# Side-chain swaps in a nanobody against the mRNA interferase YoeB

The site on YoeB, an mRNA interferase from Candidatus Daviesbacteria, posed a problem of mixed chemistry. Its helices and strands set leucine, isoleucine and aromatic side chains beside lysine, arginine and glutamate, so a binder had to cover oily surface while accommodating charges that are costly to remove from water.

Target sequence: MKPMRPKQILYTSHFLRQIKKIPGEEKKLLGKFEKIFRQDCFDCRLKTHKLSGKLDGFWACSVSYKTRILFEVGKDNVVTLNDIGSHDIYK

Starting nanobody (VHH): EVQLVESGGGLVQPGGSLTLSCAASGFTFSRYNMAWYRQAPGKKRELVAFITNRDGTLYMDSVKGRFTISRDNAKNSVYLQMNSLRAEDTAVYYCAAGLGIFDPDSWGQGTLVTVSS

All structures and binding effects were computed, and none was tested experimentally. Numbering is sequential along each chain and follows no antibody scheme. Each step changed the best binder so far, called the parent, and was compared with it.

## Step 1: D103→G

The CDR3 swap D103→G greatly reduced predicted binding. The aspartate had lain against target G31, E34 and K35, with a backbone hydrogen bond to E34 and salt bridges to K35 and R38. The variant had no reliable pose, plausibly because glycine removed the charge and loosened the loop.

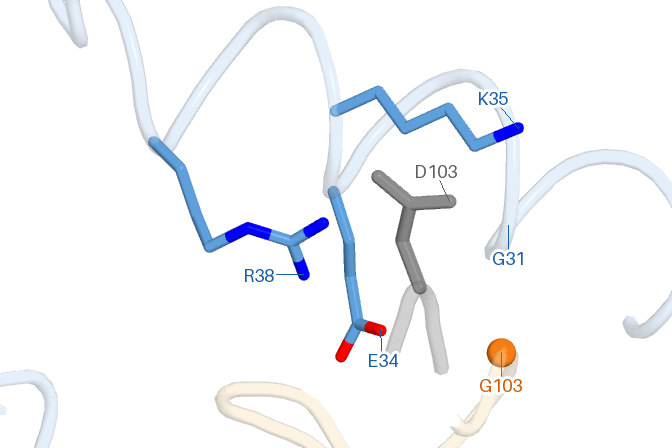
D103→G beside target G31, E34, K35 and R38, with the old side chain gray, the new one orange and target residues blue. Only one of the repeated predictions is pictured each time, with dashes for its possible hydrogen bonds; some don't hold up in repeat predictions, and the text doesn't count them.

## Step 2: R54→I, I101→L, D103→Q

Together, R54→I, I101→L and D103→Q came out behind in the prediction. Binder L101 preserved its predecessor's contacts, but I54 left target L10, and binder L99 left target I9. Neutral Q103 kept the backbone bond to target E34 without the salt bridges, a likely but unisolated contributor to the loss.

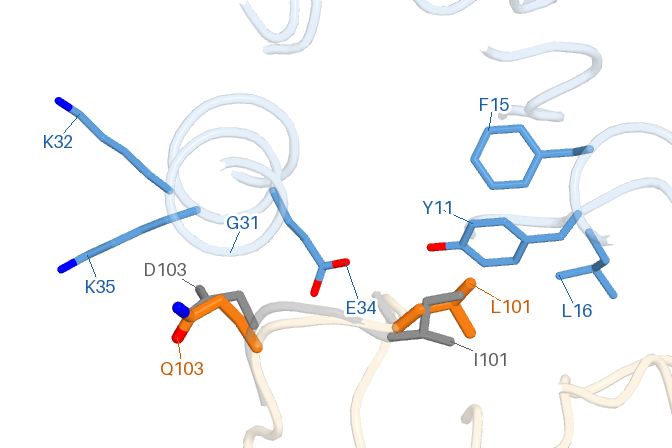
D103→Q and I101→L near target Y11, G31, E34 and K35.

## Step 3: R54→M

With R54→M in CDR2, predicted binding was essentially unchanged. Arginine had rested on target L10, whereas methionine only grazed it, suggesting that neither this contact nor the charge mattered much. The parent was retained.

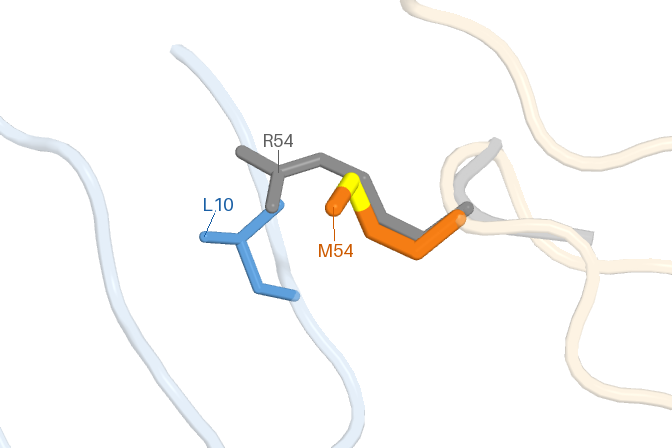
R54→M beside target L10.

## Step 4: I101→V

Predicted binding improved with I101→V in CDR3. Valine, one carbon smaller and likewise branched near the backbone, kept the packing against target Y11 and the backbone hydrogen bonds to Y11 and E34. These unchanged contacts did not explain the gain. V101 was carried forward.

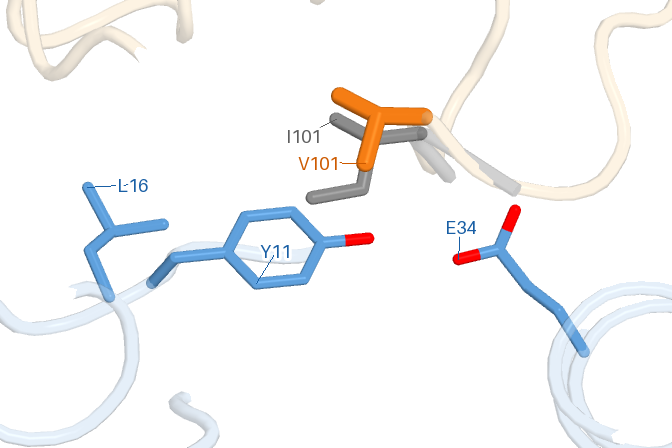
I101→V among target Y11, L16 and E34.

## Step 5: F102→H

F102→H brought a large predicted loss. This CDR3 phenylalanine had nestled against target I19, L30 and E34, with a backbone bond to E34. The variant could not be placed confidently, perhaps because histidine's smaller, polar ring suited the aliphatic neighbors poorly.

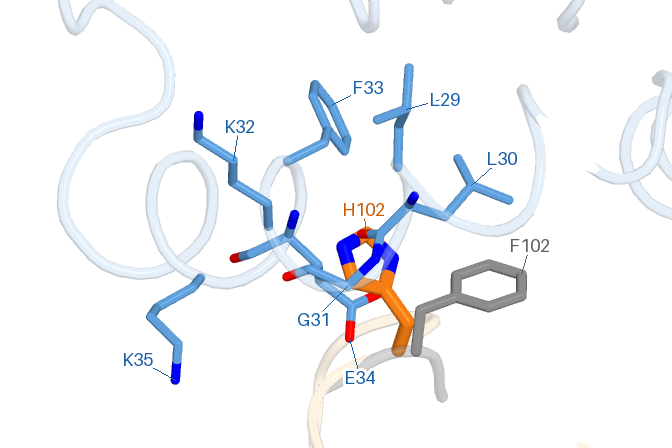
F102→H, laid onto the parent's pose, near target L30, G31 and E34.

## Step 6: N33→L, R54→I, F102→L

The predicted effect of N33→L, R54→I and F102→L was strongly negative, and no dependable complex emerged. In CDR1, N33 had hydrogen-bonded to the backbone of target I9, which a leucine side chain cannot do. The aromatic ring against target I19 and L30 also disappeared, so the cause remained unresolved.

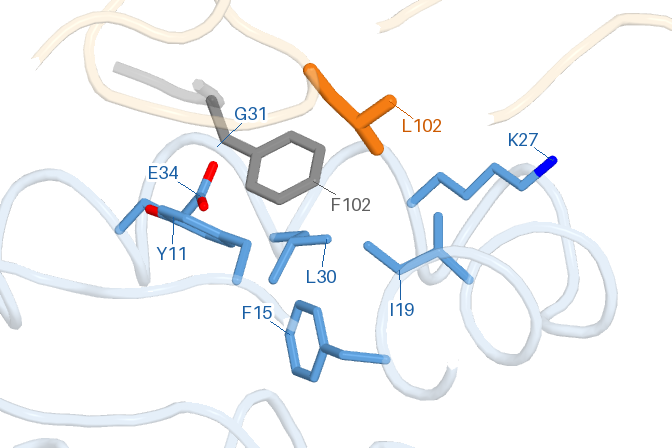
F102→L near target F15, I19, L30 and E34.

## Step 7: F50→Y, L99→F

Pairing F50→Y with L99→F left the design far behind in the prediction, its pose uncertain. F50 in CDR2 had touched target L16, and L99 in CDR3 had touched target I9. Either the added hydroxyl or the bulkier ring may have crowded these nonpolar contacts.

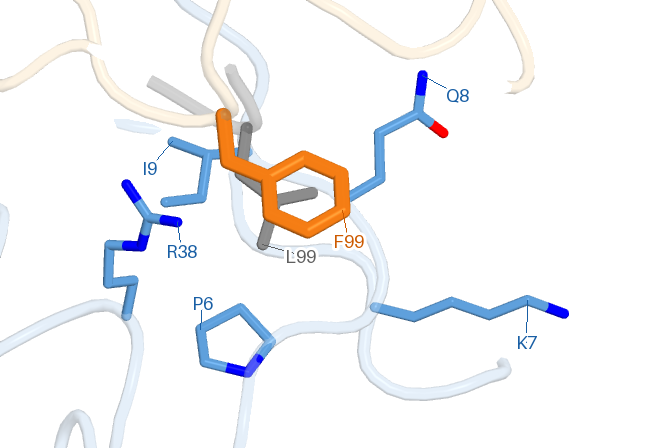
L99→F beside target P6, K7, Q8 and I9.

## Step 8: L99→E, V101→L, F102→L

Predicted binding fell sharply with L99→E, V101→L and F102→L. The original CDR3 residues had covered target I9, Y11, I19 and L30, and the variant gave no trustworthy arrangement. Introducing a charge beside target I9 while reshaping neighboring hydrophobic side chains may have spoiled the fit.

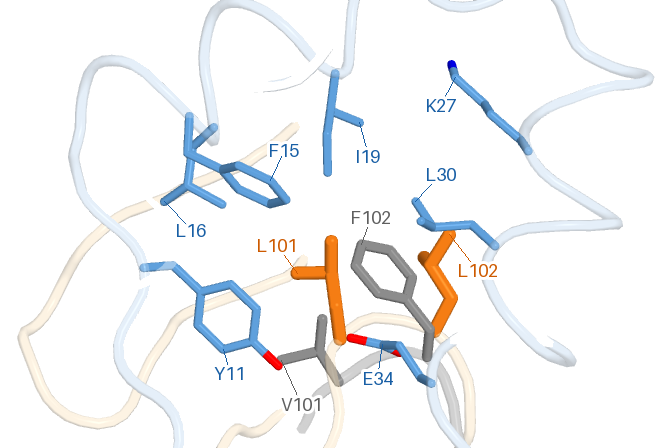
F102→L and V101→L near target Y11, I19, L30 and E34.

## Step 9: R54→M, G56→V

The CDR2 swaps R54→M and G56→V produced a large predicted loss, with no settled binding mode. Binder G56 had only brushed target L16. Because M54 had been tolerated in the earlier parent, suspicion fell on valine, whose branching next to the backbone might have strained the loop.

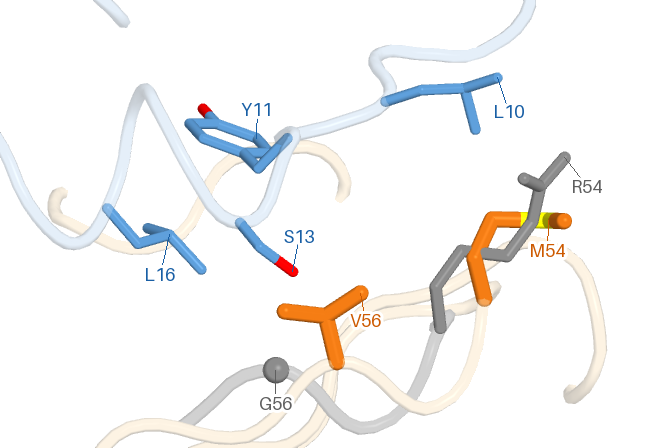
G56→V and R54→M near target L10, Y11, S13 and L16.

## Step 10: T52→R, R54→W, L99→E

Combining T52→R, R54→W and L99→E severely reduced predicted binding. The small CDR2 residue T52 had fitted against target Y11 and L16, while binder R54 and L99 met target L10 and I9. Extra bulk or poorly placed charge could have interfered, but the new geometry was too uncertain to tell.

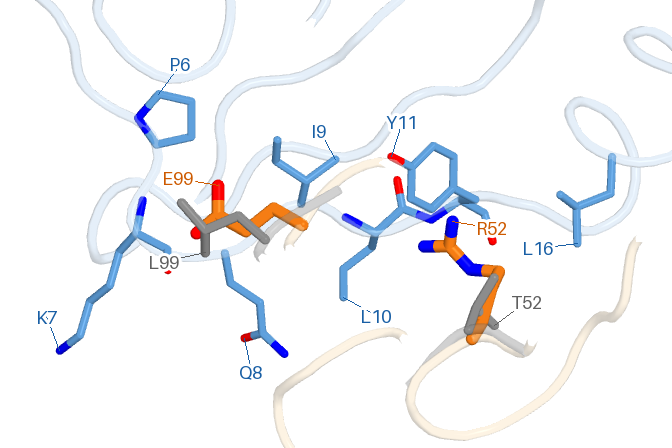
L99→E and T52→R, laid onto the parent's pose, near target I9, Y11 and L16.

## Step 11: L99→E, F102→L

L99→E with F102→L also came out far behind in the prediction and lacked a credible pose. Keeping binder V101 therefore did not rescue the other swaps of step 8. Poorer hydrophobic cover of target I9, I19 and L30 remained a plausible cause.

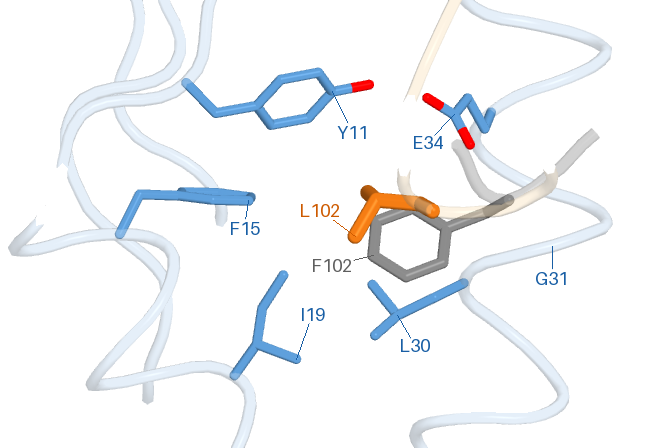
F102→L among target Y11, I19, L30 and E34.

## Step 12: R31→I, G56→L, G100→M

R31→I, G56→L and G100→M yielded a predicted gain. Both glycines had scarcely reached the target. Now L56 in CDR2 lay across target T12, S13 and L16, and the flexible M100 in CDR3 reached target I9, E34, F37 and R38. In CDR1, I31 still touched target Q8, giving up a backbone bond there but removing a positive charge near target K7.

Binder L58 also gained contact with target K20, and binder L99 shifted from target I9 to K7. Filled space and reduced repulsion could both have helped, though no swap was isolated. All three entered the parent.

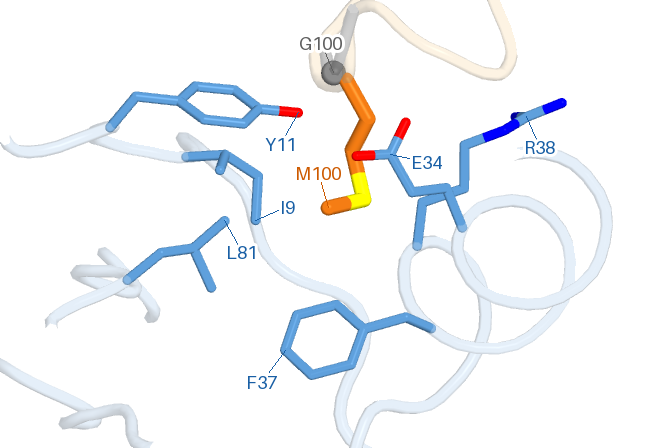
G100→M among target I9, Y11, E34, F37, R38 and L81.

## Step 13: M100→L, F102→L, D103→Y

The CDR3 swaps M100→L, F102→L and D103→Y had a strongly negative predicted effect. No reliable interface was available to inspect. Tyrosine could not replace the salt bridges to target K35 and R38, and the leucines may have lacked the reach of methionine and phenylalanine.

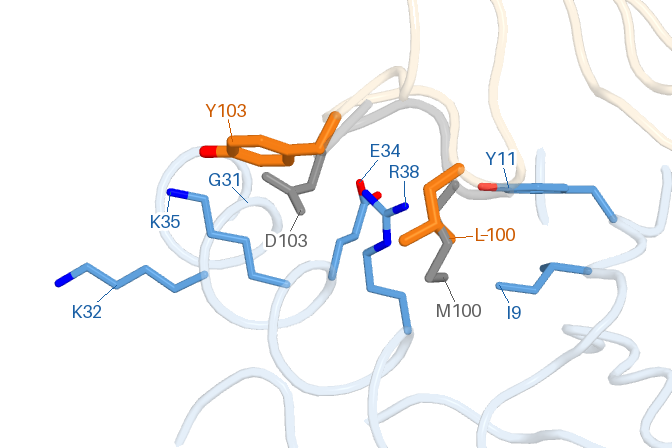
D103→Y and M100→L near target I9, E34, K35 and R38.

## Step 14: R54→Q, V101→I

R54→Q with V101→I came out ahead in the prediction, and both were kept. Binder Q54 skimmed target L10, as arginine had. Binder I101 retained the contacts with target Y11 and made a backbone bond to E34 that V101 lacked in this parent.

Binder L99 regained target I9 and binder F50 moved from target L16 to Y11, while binder N33 and D103 lost packing against target Y11 and G31, respectively. Given step 4, either the preference at position 101 depended on its surroundings or glutamine supplied the gain.

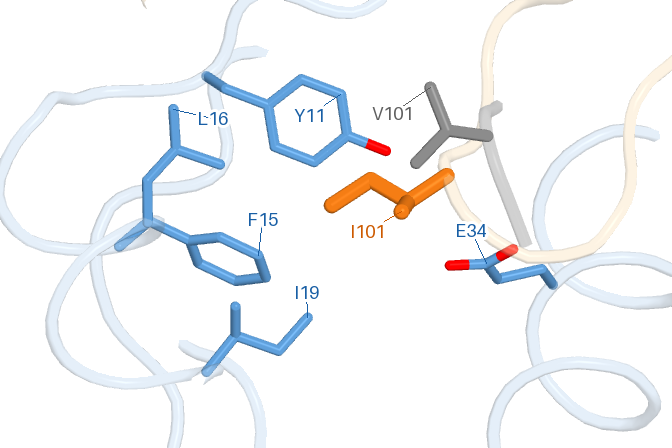
V101→I beside target Y11, F15, L16, I19 and E34.

## Step 15: I31→F, L56→I, L58→Y

Predicted binding was reduced by I31→F, L56→I and L58→Y. Binder F31 hardly reached target Q8, I56 lost target T12, and Y58 in CDR2 kept target K20 but lost I19. The hydrogen bond to target I9's backbone passed from binder N33 to N53. The thinner packing suggested that shape mattered alongside hydrophobicity.

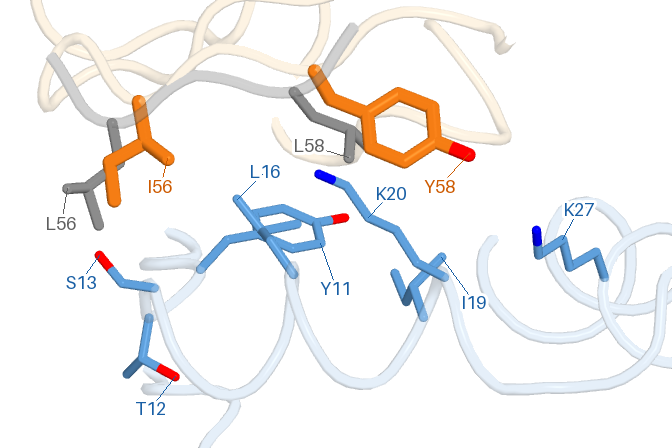
L56→I and L58→Y near target T12, S13, L16, I19 and K20.

## Step 16: D55→A, L56→D, I101→L

A large predicted loss followed D55→A, L56→D and I101→L. Binder position 55 had no stable contact before or after, and L101 preserved the local interactions. D56 lost target T12 and S13 and put a carboxylate against nonpolar L16, making it the likeliest cause. Binder N33 also lost its bond to target I9, and binder T52 left target Y11.

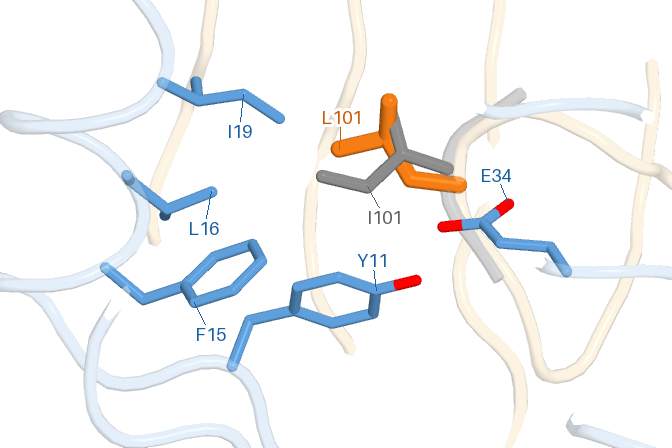
I101→L beside target Y11, L16 and E34.

## Step 17: S30→R, L58→R

S30→R and L58→R left predicted binding about level, and the parent stayed. In CDR1, R30 lost serine's glancing contact with target Q8, while binder R58 traded target I19 and K20 for L16. Gains elsewhere, including a bond from binder N53 to target I9's backbone, may have offset lost packing.

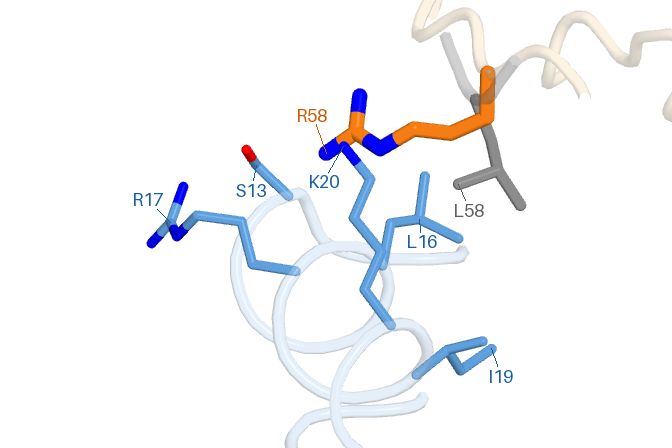
L58→R near target L16, R17, I19 and K20.

## Step 18: N33→E

The predicted effect of N33→E was negative. Glutamate leaned on target Y11 but lost the hydrogen bond to I9's backbone, plausibly because it lacks asparagine's amide donor. Binder N53 picked up a bond there, but binder F50, L58 and L99 lost their respective contacts with target Y11, I19 and I9.

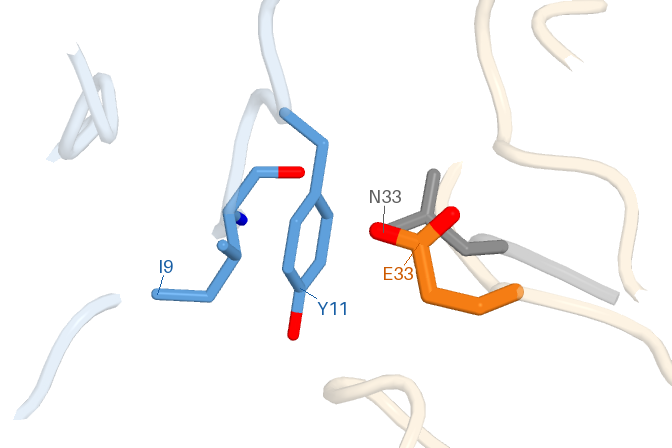
N33→E beside target I9 and Y11.

## The resulting design: R31→I, R54→Q, G56→L, G100→M

The step 14 design was the best overall, far ahead of the start in predicted binding. Its position 101 had returned to the original isoleucine.

Final sequence: EVQLVESGGGLVQPGGSLTLSCAASGFTFSIYNMAWYRQAPGKKRELVAFITNQDLTLYMDSVKGRFTISRDNAKNSVYLQMNSLRAEDTAVYYCAAGLMIFDPDSWGQGTLVTVSS

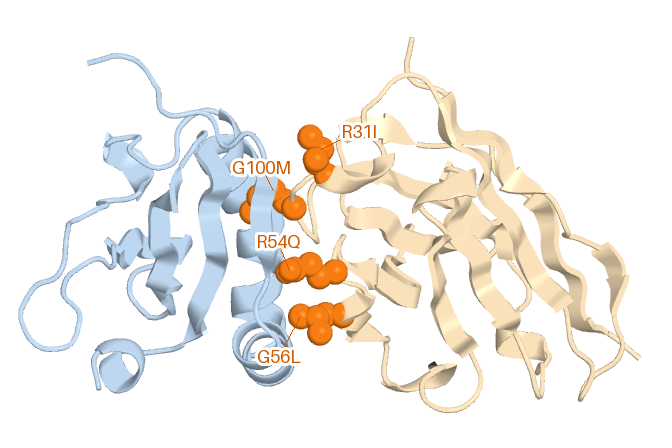
The final complex, with the target pale blue, the binder pale orange and side chains that differ from the start as orange spheres.

## What this target wanted from a binder

The predictions favored a CDR3 with a hydrophobic stretch followed by acidic residues. Binder L99 and M100 covered target I9, with methionine extending to F37. Binder I101 met target Y11 and made backbone bonds to Y11 and E34, although valine also served there. Aromatic F102 covered target I19 and L30, and binder D103 paired with target K35 and R38, the latter shared with binder D105.

In the other loops, the favored binder had leucine at 56 against target T12, S13 and L16, asparagine at 33 bonding to target I9's backbone, and uncharged isoleucine at 31 against target Q8. Its F50 and T52 rested on target Y11, while its positions 54 and 58 appeared more tolerant.

Single swaps argued most directly against glycine at binder position 103, histidine at 102 and glutamate at 33. With less certainty, the combined swaps argued against leucine at 102, acidic residues at 56 or 99, and branching next to the backbone at 56.